Target, a DUF4130 domain-containing protein from Sphingobacterium: MIYYLFDGSYYGYLTAFFQLFKDKNFDAEPSTLEKMNSNLFAQQITVDSDAEKAKRIITGLELHIGTASTYDFYKNFLSEDPIAWRVGFKLMLFIFKDNKIVLKNYAHPDSLYFSQTVKKMGRESHRMKAFIRFSKSEDELYSAVIEPDFNVLPLIISFFKRRFTDQRWLIYDLKRDYGYLYDLNQVQEVTMAKSNSTHSELALSIQLDKQELHYQKLWKAYFRATNIVARKNMKLHLQHVPKRYWKYLVEKQG

Starting minibinder, 66 residues: MVDKDGRLVYVGGLLLRVKAEPSYPQLLEEREAREGKTMAEIIQEEKERFLASGEDADLDEIFFRN

Modelled complex:
Amino acid sequence: MIYYLFDGSYYGYLTAFFQLFKDKNFDAEPSTLEKMNSNLFAQQITVDSDAEKAKRIITGLELHIGTASTYDFYKNFLSEDPIAWRVGFKLMLFIFKDNKIVLKNYAHPDSLYFSQTVKKMGRESHRMKAFIRFSKSEDELYSAVIEPDFNVLPLIISFFKRRFTDQRWLIYDLKRDYGYLYDLNQVQEVTMAKSNSTHSELALSIQLDKQELHYQKLWKAYFRATNIVARKNMKLHLQHVPKRYWKYLVEKQG
Amino acid sequence: MVDKDGRLVYVGGLLLRVKAEPSYPQLLEEREAREGKTMAEIIQEEKERFLASGEDADLDEIFFRN
């Protein structure tokens, strides 16, 4: 079995398909290094993301099946299910290699699996939209944390942008360590950056002040992502942190 | 501020790294805004252009060229 390894991004996934098609390795499967099963006989081809190749695949899908069905490939990808990823490649081969559109023919096992995956993503997205709760920081940022089973955050951003147009907001996925920030102009994907001691002191002070449970989850993710620096900075920060917040630094550090 | 890994912002007591590339949903919105048309209109016009060109058999070779 040949595996095309990509970086976990959608453009990487589509670039892997592009390369698979050019190589004519139509039985090959997509994966990431993290998701690879150890197999002494598995051949691996690493694919670097190429935005132009990925966009050409998107354009080709749009021309064959329209925008809504093309977007369903993105939903299917966001499941992070290796079976769904393999099914997505097989369905794209039907479209591009065989010039056949079977997406709505549920007698096809691949079409059925794809449809069921897309439905799961829709249900998870609706659940997240219904259950997200924002907390307001002292600097007027509305923030929320989520831990969804599927990577649905990109699918729900338009809903929040349309609903909360006059408020800055951040929605952060703690399981995947990324989020989206709306700054009153645009929504952009963000990750927590490595901090120096000054930035860590500010983050700690704000997180512990008024909305402790919510910011505590963000703070833990922040320090987990910067583990070595965070531990060193915590010793320095205790000199500047009021004692009433120390229980969140010591008792909650996991 | 900007470093080698992209733009940084301070917000809500957090230092966040902003990804430069738009997400797929954002690309769709930006394209609609730029062209003043829905994606459905854009795709329909593109299909009509391909049909008028007479190049119908090898769309896949067109999309998979280097």

At the start, the binder's second strand pairs with target residues E189 to A193. Its first helix lies against target Y10, Y71 and Y74, its second against E62 and L63, and its third against an aromatic patch around F18 and F21. All structures and outcomes here are computed, not measured. Each variant is built on the best design so far, called the template, and compared with it.

Problem: What does F64->I, in the binder's third helix, do to complex formation?

Solution: Complex formation is predicted to be favoured, and this variant becomes the template. F64 sits among target F17, F18, F21, I57 and F96, whereas I64 rests on R56 and T59. The pose shifts and binder E21 gains a salt bridge to target K55, so the benefit may come from the overall reseating.

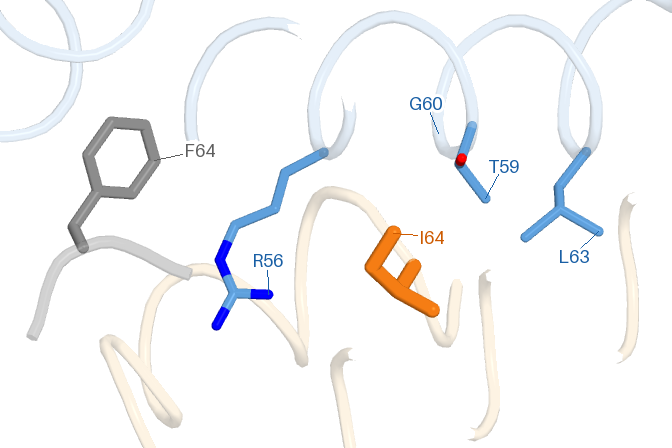
F64->I near target R56, T59 and L63, with the old side chain gray (overlaid on the new pose), the new one orange and target residues blue. Here and below, any dashes link polar atoms that lie close in one sampled model; only those that persist from model to model count as bonds in the text.

Problem: How does R31->S, in the first helix, stack up against the template?

Solution: Behind it in predicted binding. R31 forms a salt bridge with target E62, while the short, neutral serine finds no lasting partner. That charge pair probably matters.

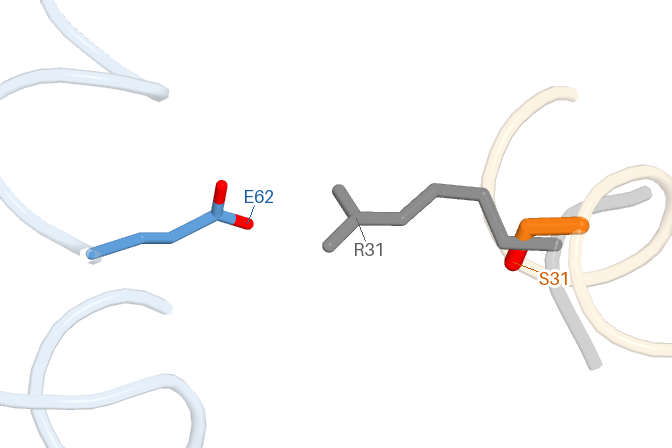
R31->S beside target E62.

Problem: Would you say F50->L, in the second helix, pushes affinity up or down?

Solution: Down, by prediction. F50 lies against target E52, K55 and R56, but leucine only grazes L63, and the pose shifts. A broad ring may cover those long side chains better.

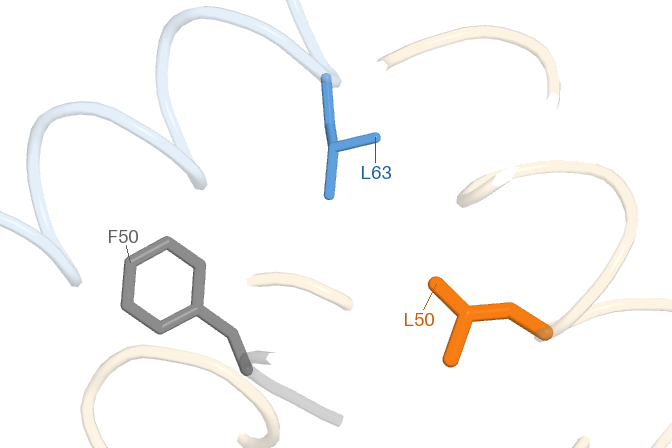
F50->L near target L63, with the old binder overlaid on the new pose.

Problem: How does D60->N, in the third helix, affect complex formation?

Solution: It is predicted to be disfavoured. D60 pairs with target R56, whereas asparagine merely brushes F96. The two side chains are similar in size, which points to the lost charge.

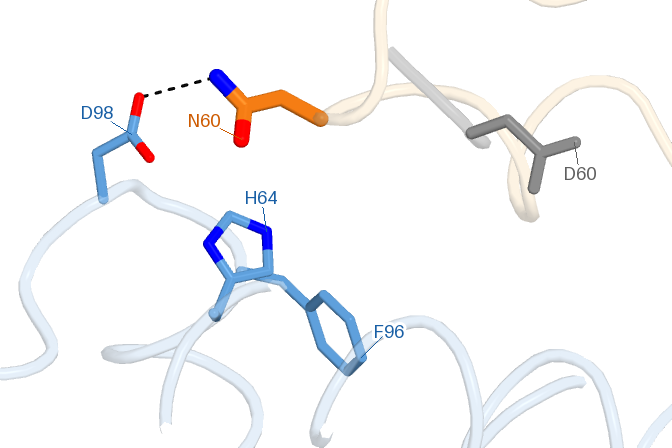
D60->N near target H64, F96 and D98, with the old binder overlaid.

Problem: Where does L27->E, in the first helix, stand against the template?

Solution: Roughly level in modelled binding, so the template stays. Leucine hardly reaches target Y11, while glutamate hydrogen-bonds to it and pairs with K55. Binder E21 loses its own bridge to K55, so the changes may cancel.

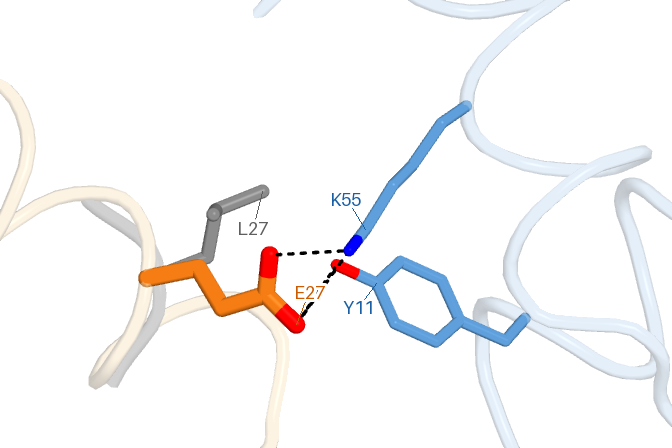
L27->E with target Y11 and K55.

Problem: Does Y24->M, in the first helix, raise or lower affinity?

Solution: It lowers predicted affinity. Tyrosine contacts target Y10, I58, Y71 and Y74; methionine keeps only Y10 and Y74 in a shifted pose. A flexible chain probably fills this aromatic pocket less well.

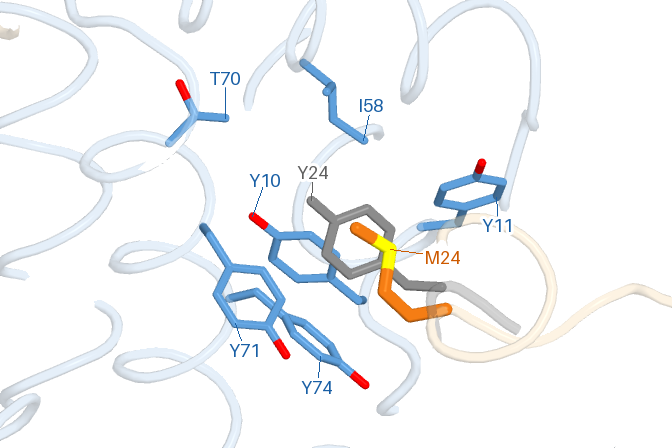
Y24->M among target Y10, I58, Y71 and Y74.

Problem: What happens to complex formation with E46->Q, in the second helix?

Solution: It is predicted to be strongly disfavoured. Glutamate only skims target T59, and glutamine only skims L63. The pose shifts, but these faint contacts do not explain so large a loss.

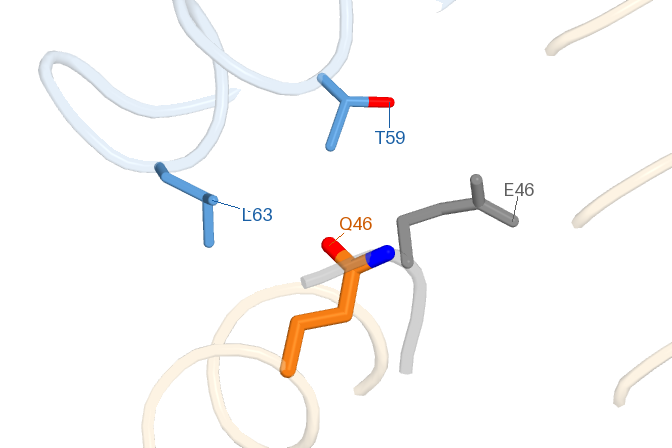
E46->Q near target T59 and L63, with the old binder overlaid.

Problem: How does Q26->E, in the first helix, compare with the template?

Solution: Ahead in predicted binding, and it is carried forward. Both residues touch target Q188 and hydrogen-bond to the E189 backbone, while glutamate gives up contact with V187. The contacts leave the gain unexplained.

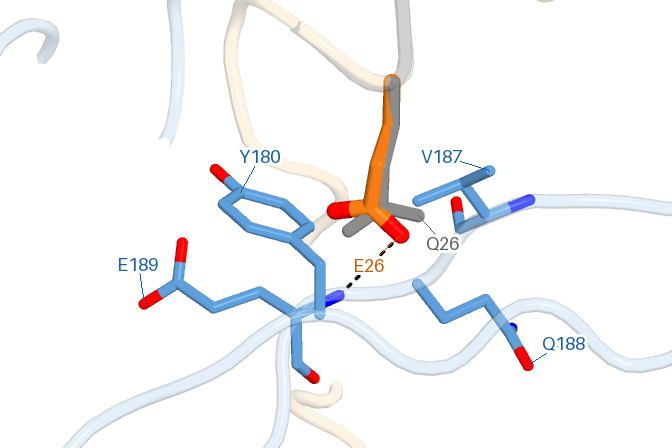
Q26->E beside target V187, Q188 and E189.

Problem: Which way do E26->A and F50->R, in the first and second helices, together move affinity?

Solution: Far down, as computed. Alanine loses target Q188 and the hydrogen bond to E189. Arginine gains a salt bridge to target E52, but loses the ring's contact with K55 and brings positive charge close to R56. Either mutation could be responsible.

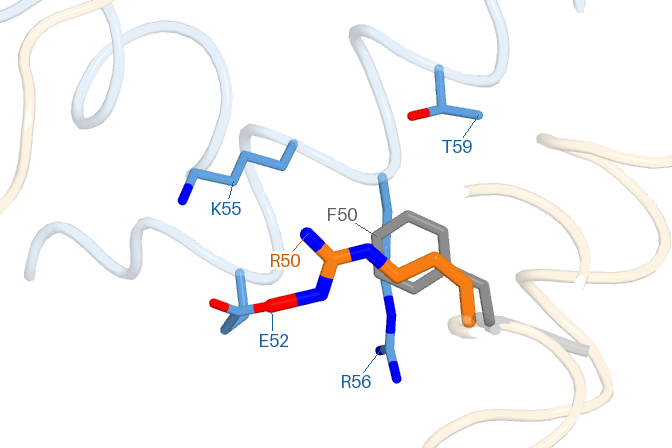
F50->R among target E52, K55 and R56.

Problem: What effect has L59->F, in the third helix, on complex formation?

Solution: It is predicted to leave it essentially unaffected. Both residues contact target F18 and F21, though phenylalanine loses K22. The extra bulk seems to add nothing, and leucine stays.

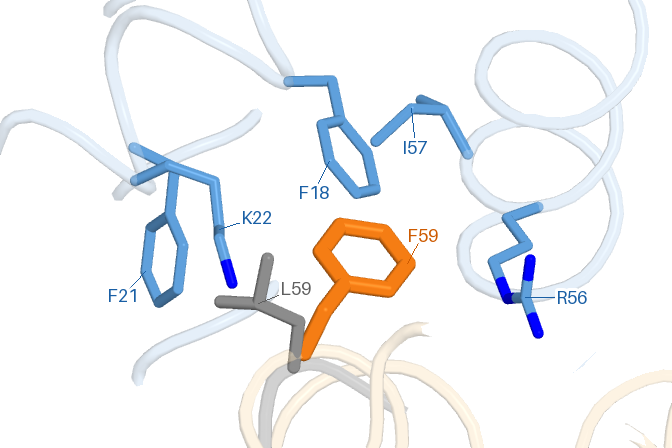
L59->F near target F18, F21 and K22.

Problem: How does P25->V in the first helix, with D56->Y in the loop before the third, stack up?

Solution: Ahead in predicted binding, and both enter the template. Valine keeps proline's contacts with target Y74, P154 and I157 and adds Y180. Tyrosine keeps target F18 and trades a salt bridge with K22 for packing against K53 and R56. Broader packing may help, but neither mutation is tested alone.

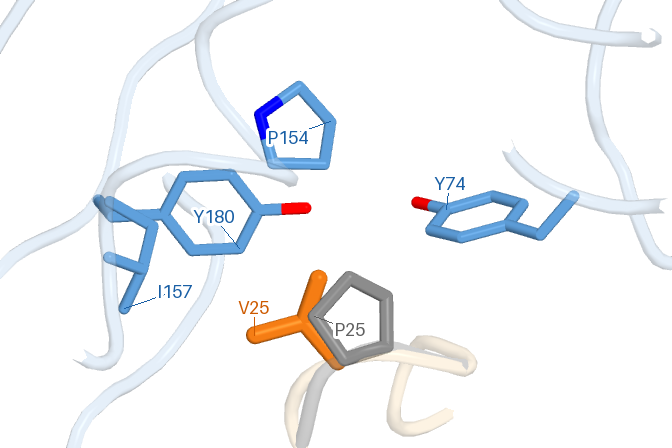
P25->V among target Y74, P154, I157 and Y180.

Problem: Does L59->A, in the third helix, push affinity up or down?

Solution: Neither, the prediction suggests. Alanine keeps target F18 but loses F21 and K22, while binder F50 and F63 gain contacts. Position 59 appears tolerant of size, and the template is unchanged.

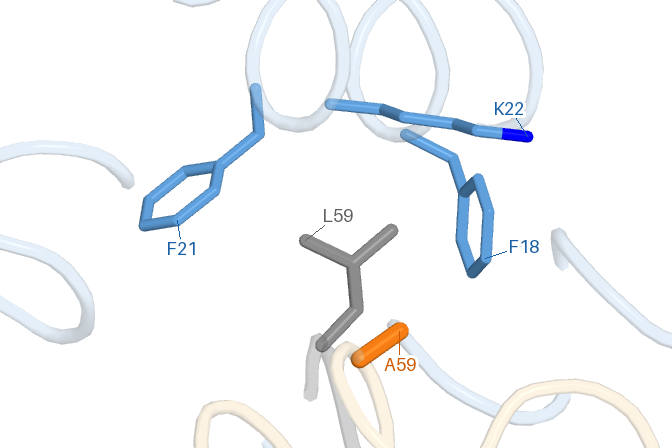
L59->A near target F18, F21 and K22.

Problem: What does the loop mutation Y56->F do to complex formation?

Solution: Little change is predicted, so tyrosine stays. Both rings lie against target F18, K53 and R56, suggesting that the hydroxyl is dispensable.

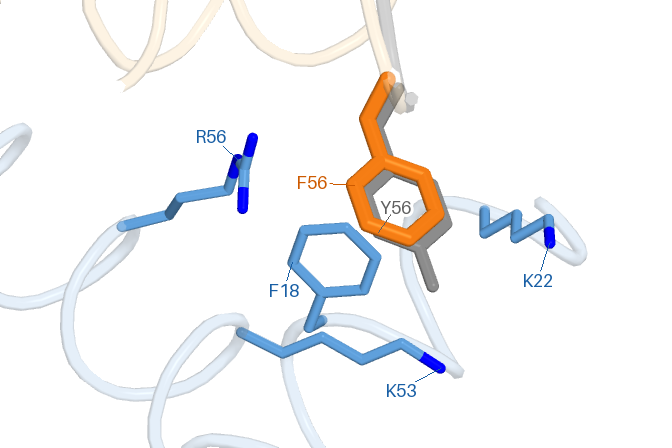
Y56->F with target F18, K53 and R56.

Problem: How does R7->Q, in the first strand, fare against the template?

Solution: About level in computed binding, and it is not kept. Arginine's hydrogen bond to target Q188 disappears, as does that from binder E26 to target E189. Neither seems essential.

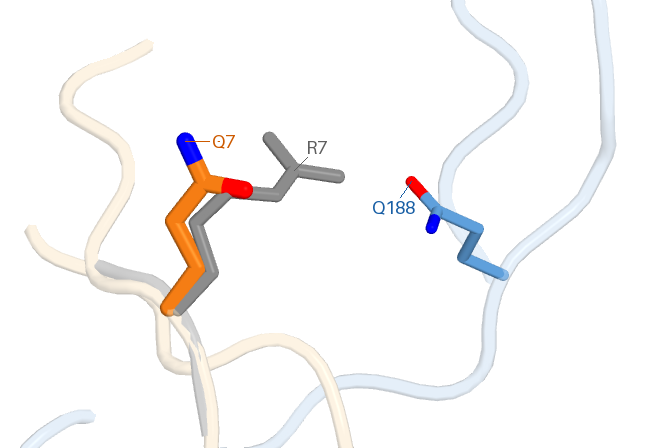
R7->Q beside target Q188.

Problem: Do V11->H and R17->Q, one in each strand, raise or lower affinity?

Solution: Predicted affinity holds steady, and neither is adopted. Histidine retains valine's contacts with target L141 and L181 and adds a hydrogen bond to R168. Binder position 17 still bonds to target T191 through its backbone, which needs no particular side chain.

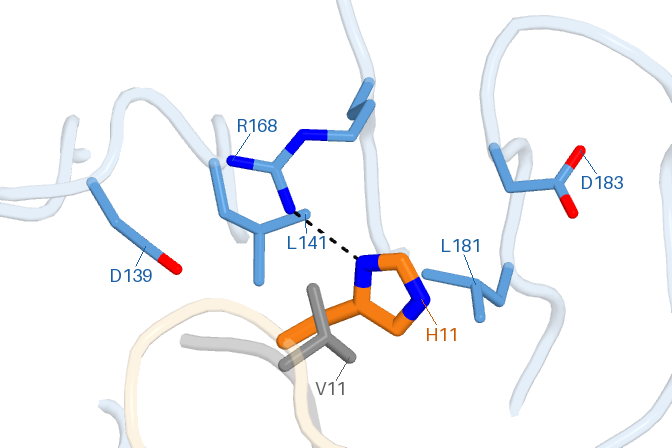
V11->H among target L141, R168 and L181.

Problem: How does V18->F, in the second strand, affect complex formation?

Solution: It is expected to stay much the same, so valine remains. The ring extends contact from target Q188 to L181 and V190, but binder R7 loses its bond to Q188. The extra packing brings no evident net benefit.

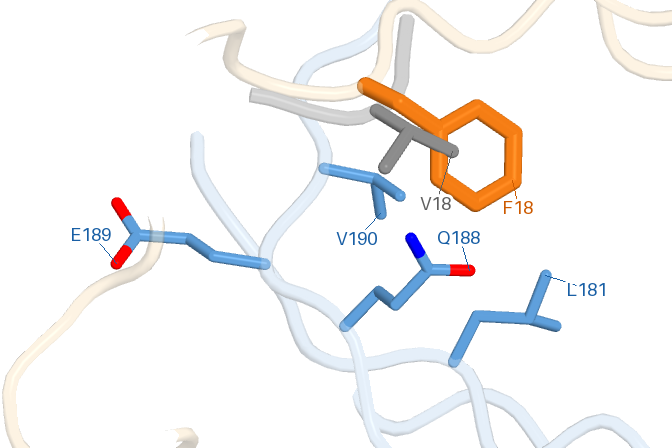
V18->F near target L181, Q188 and V190.

Problem: Where does L16->Y, also in the second strand, stand against the template?

Solution: Roughly level in predicted binding, so leucine stays. Tyrosine keeps target L170, V190 and M192 and adds Y172, while binder E26 loses its bond to target E189. Leucine apparently covers enough of this surface.

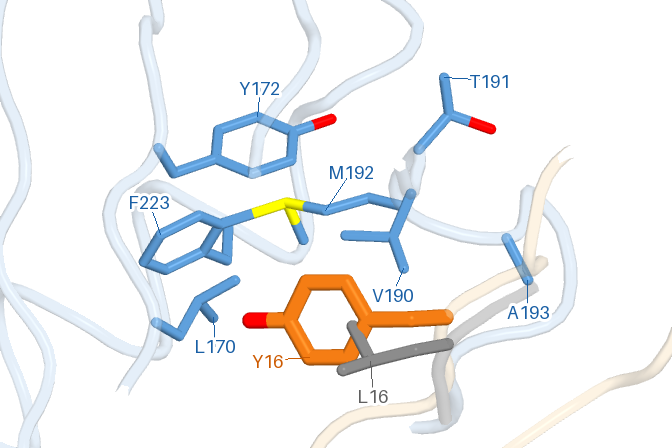
L16->Y among target L170, Y172, V190 and M192.

Problem: Which way do I43->Y, in the second helix, and E55->Y, in the following loop, push affinity?

Solution: Sharply down, by prediction. Y43 keeps target E62 and L63 and adds a hydrogen bond to the L63 backbone. Y55 settles on target R56, which glutamate scarcely reaches, while binder Y56 loses both K53 and R56. The neighbouring tyrosines may compete, though the two mutations' effects cannot be separated.

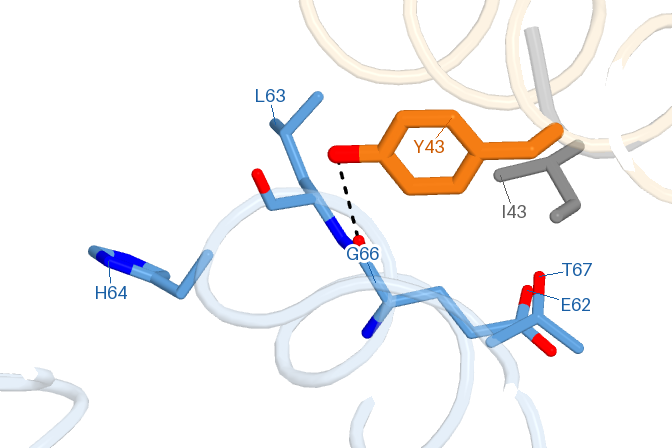
I43->Y near target E62, L63 and T67, with the old binder overlaid.

The best design carries P25->V, Q26->E, D56->Y and F64->I, and is predicted to bind far better than the start, with a confidently modelled interface.

Final sequence: MVDKDGRLVYVGGLLLRVKAEPSYVELLEEREAREGKTMAEIIQEEKERFLASGEYADLDEIFIRN

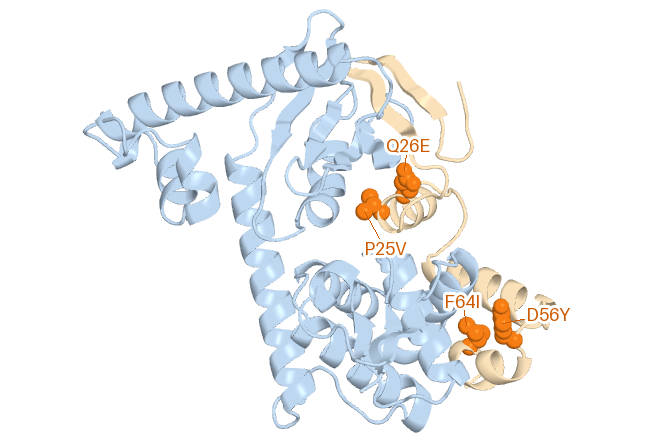
The final complex, with the target pale blue, the binder pale orange and the mutated side chains as orange spheres.

For this target, the predictions favour a binder strand paired along target E189 to A193, where the side-chain changes tried make little difference, and helices with more exacting needs. In the first helix they favour aromatic Y24 in the target's tyrosine pocket, glutamate at 26 and positive R31 opposite target E62. Around target R56 they favour a ring at binder position 50, a negative charge at 60 and isoleucine at 64. Valine at 25 and a ring at 56 are favoured as a pair. Binder I62 and F63 cover the target's aromatic patch in the final model, though neither is varied.

The predictions argue against replacing the rings at 24 and 50 with methionine and leucine, removing the charge at 31, 46 or 60, and combining E26->A with F50->R or I43->Y with E55->Y. Added contacts alone do not ensure better predicted binding, particularly when they displace existing ones.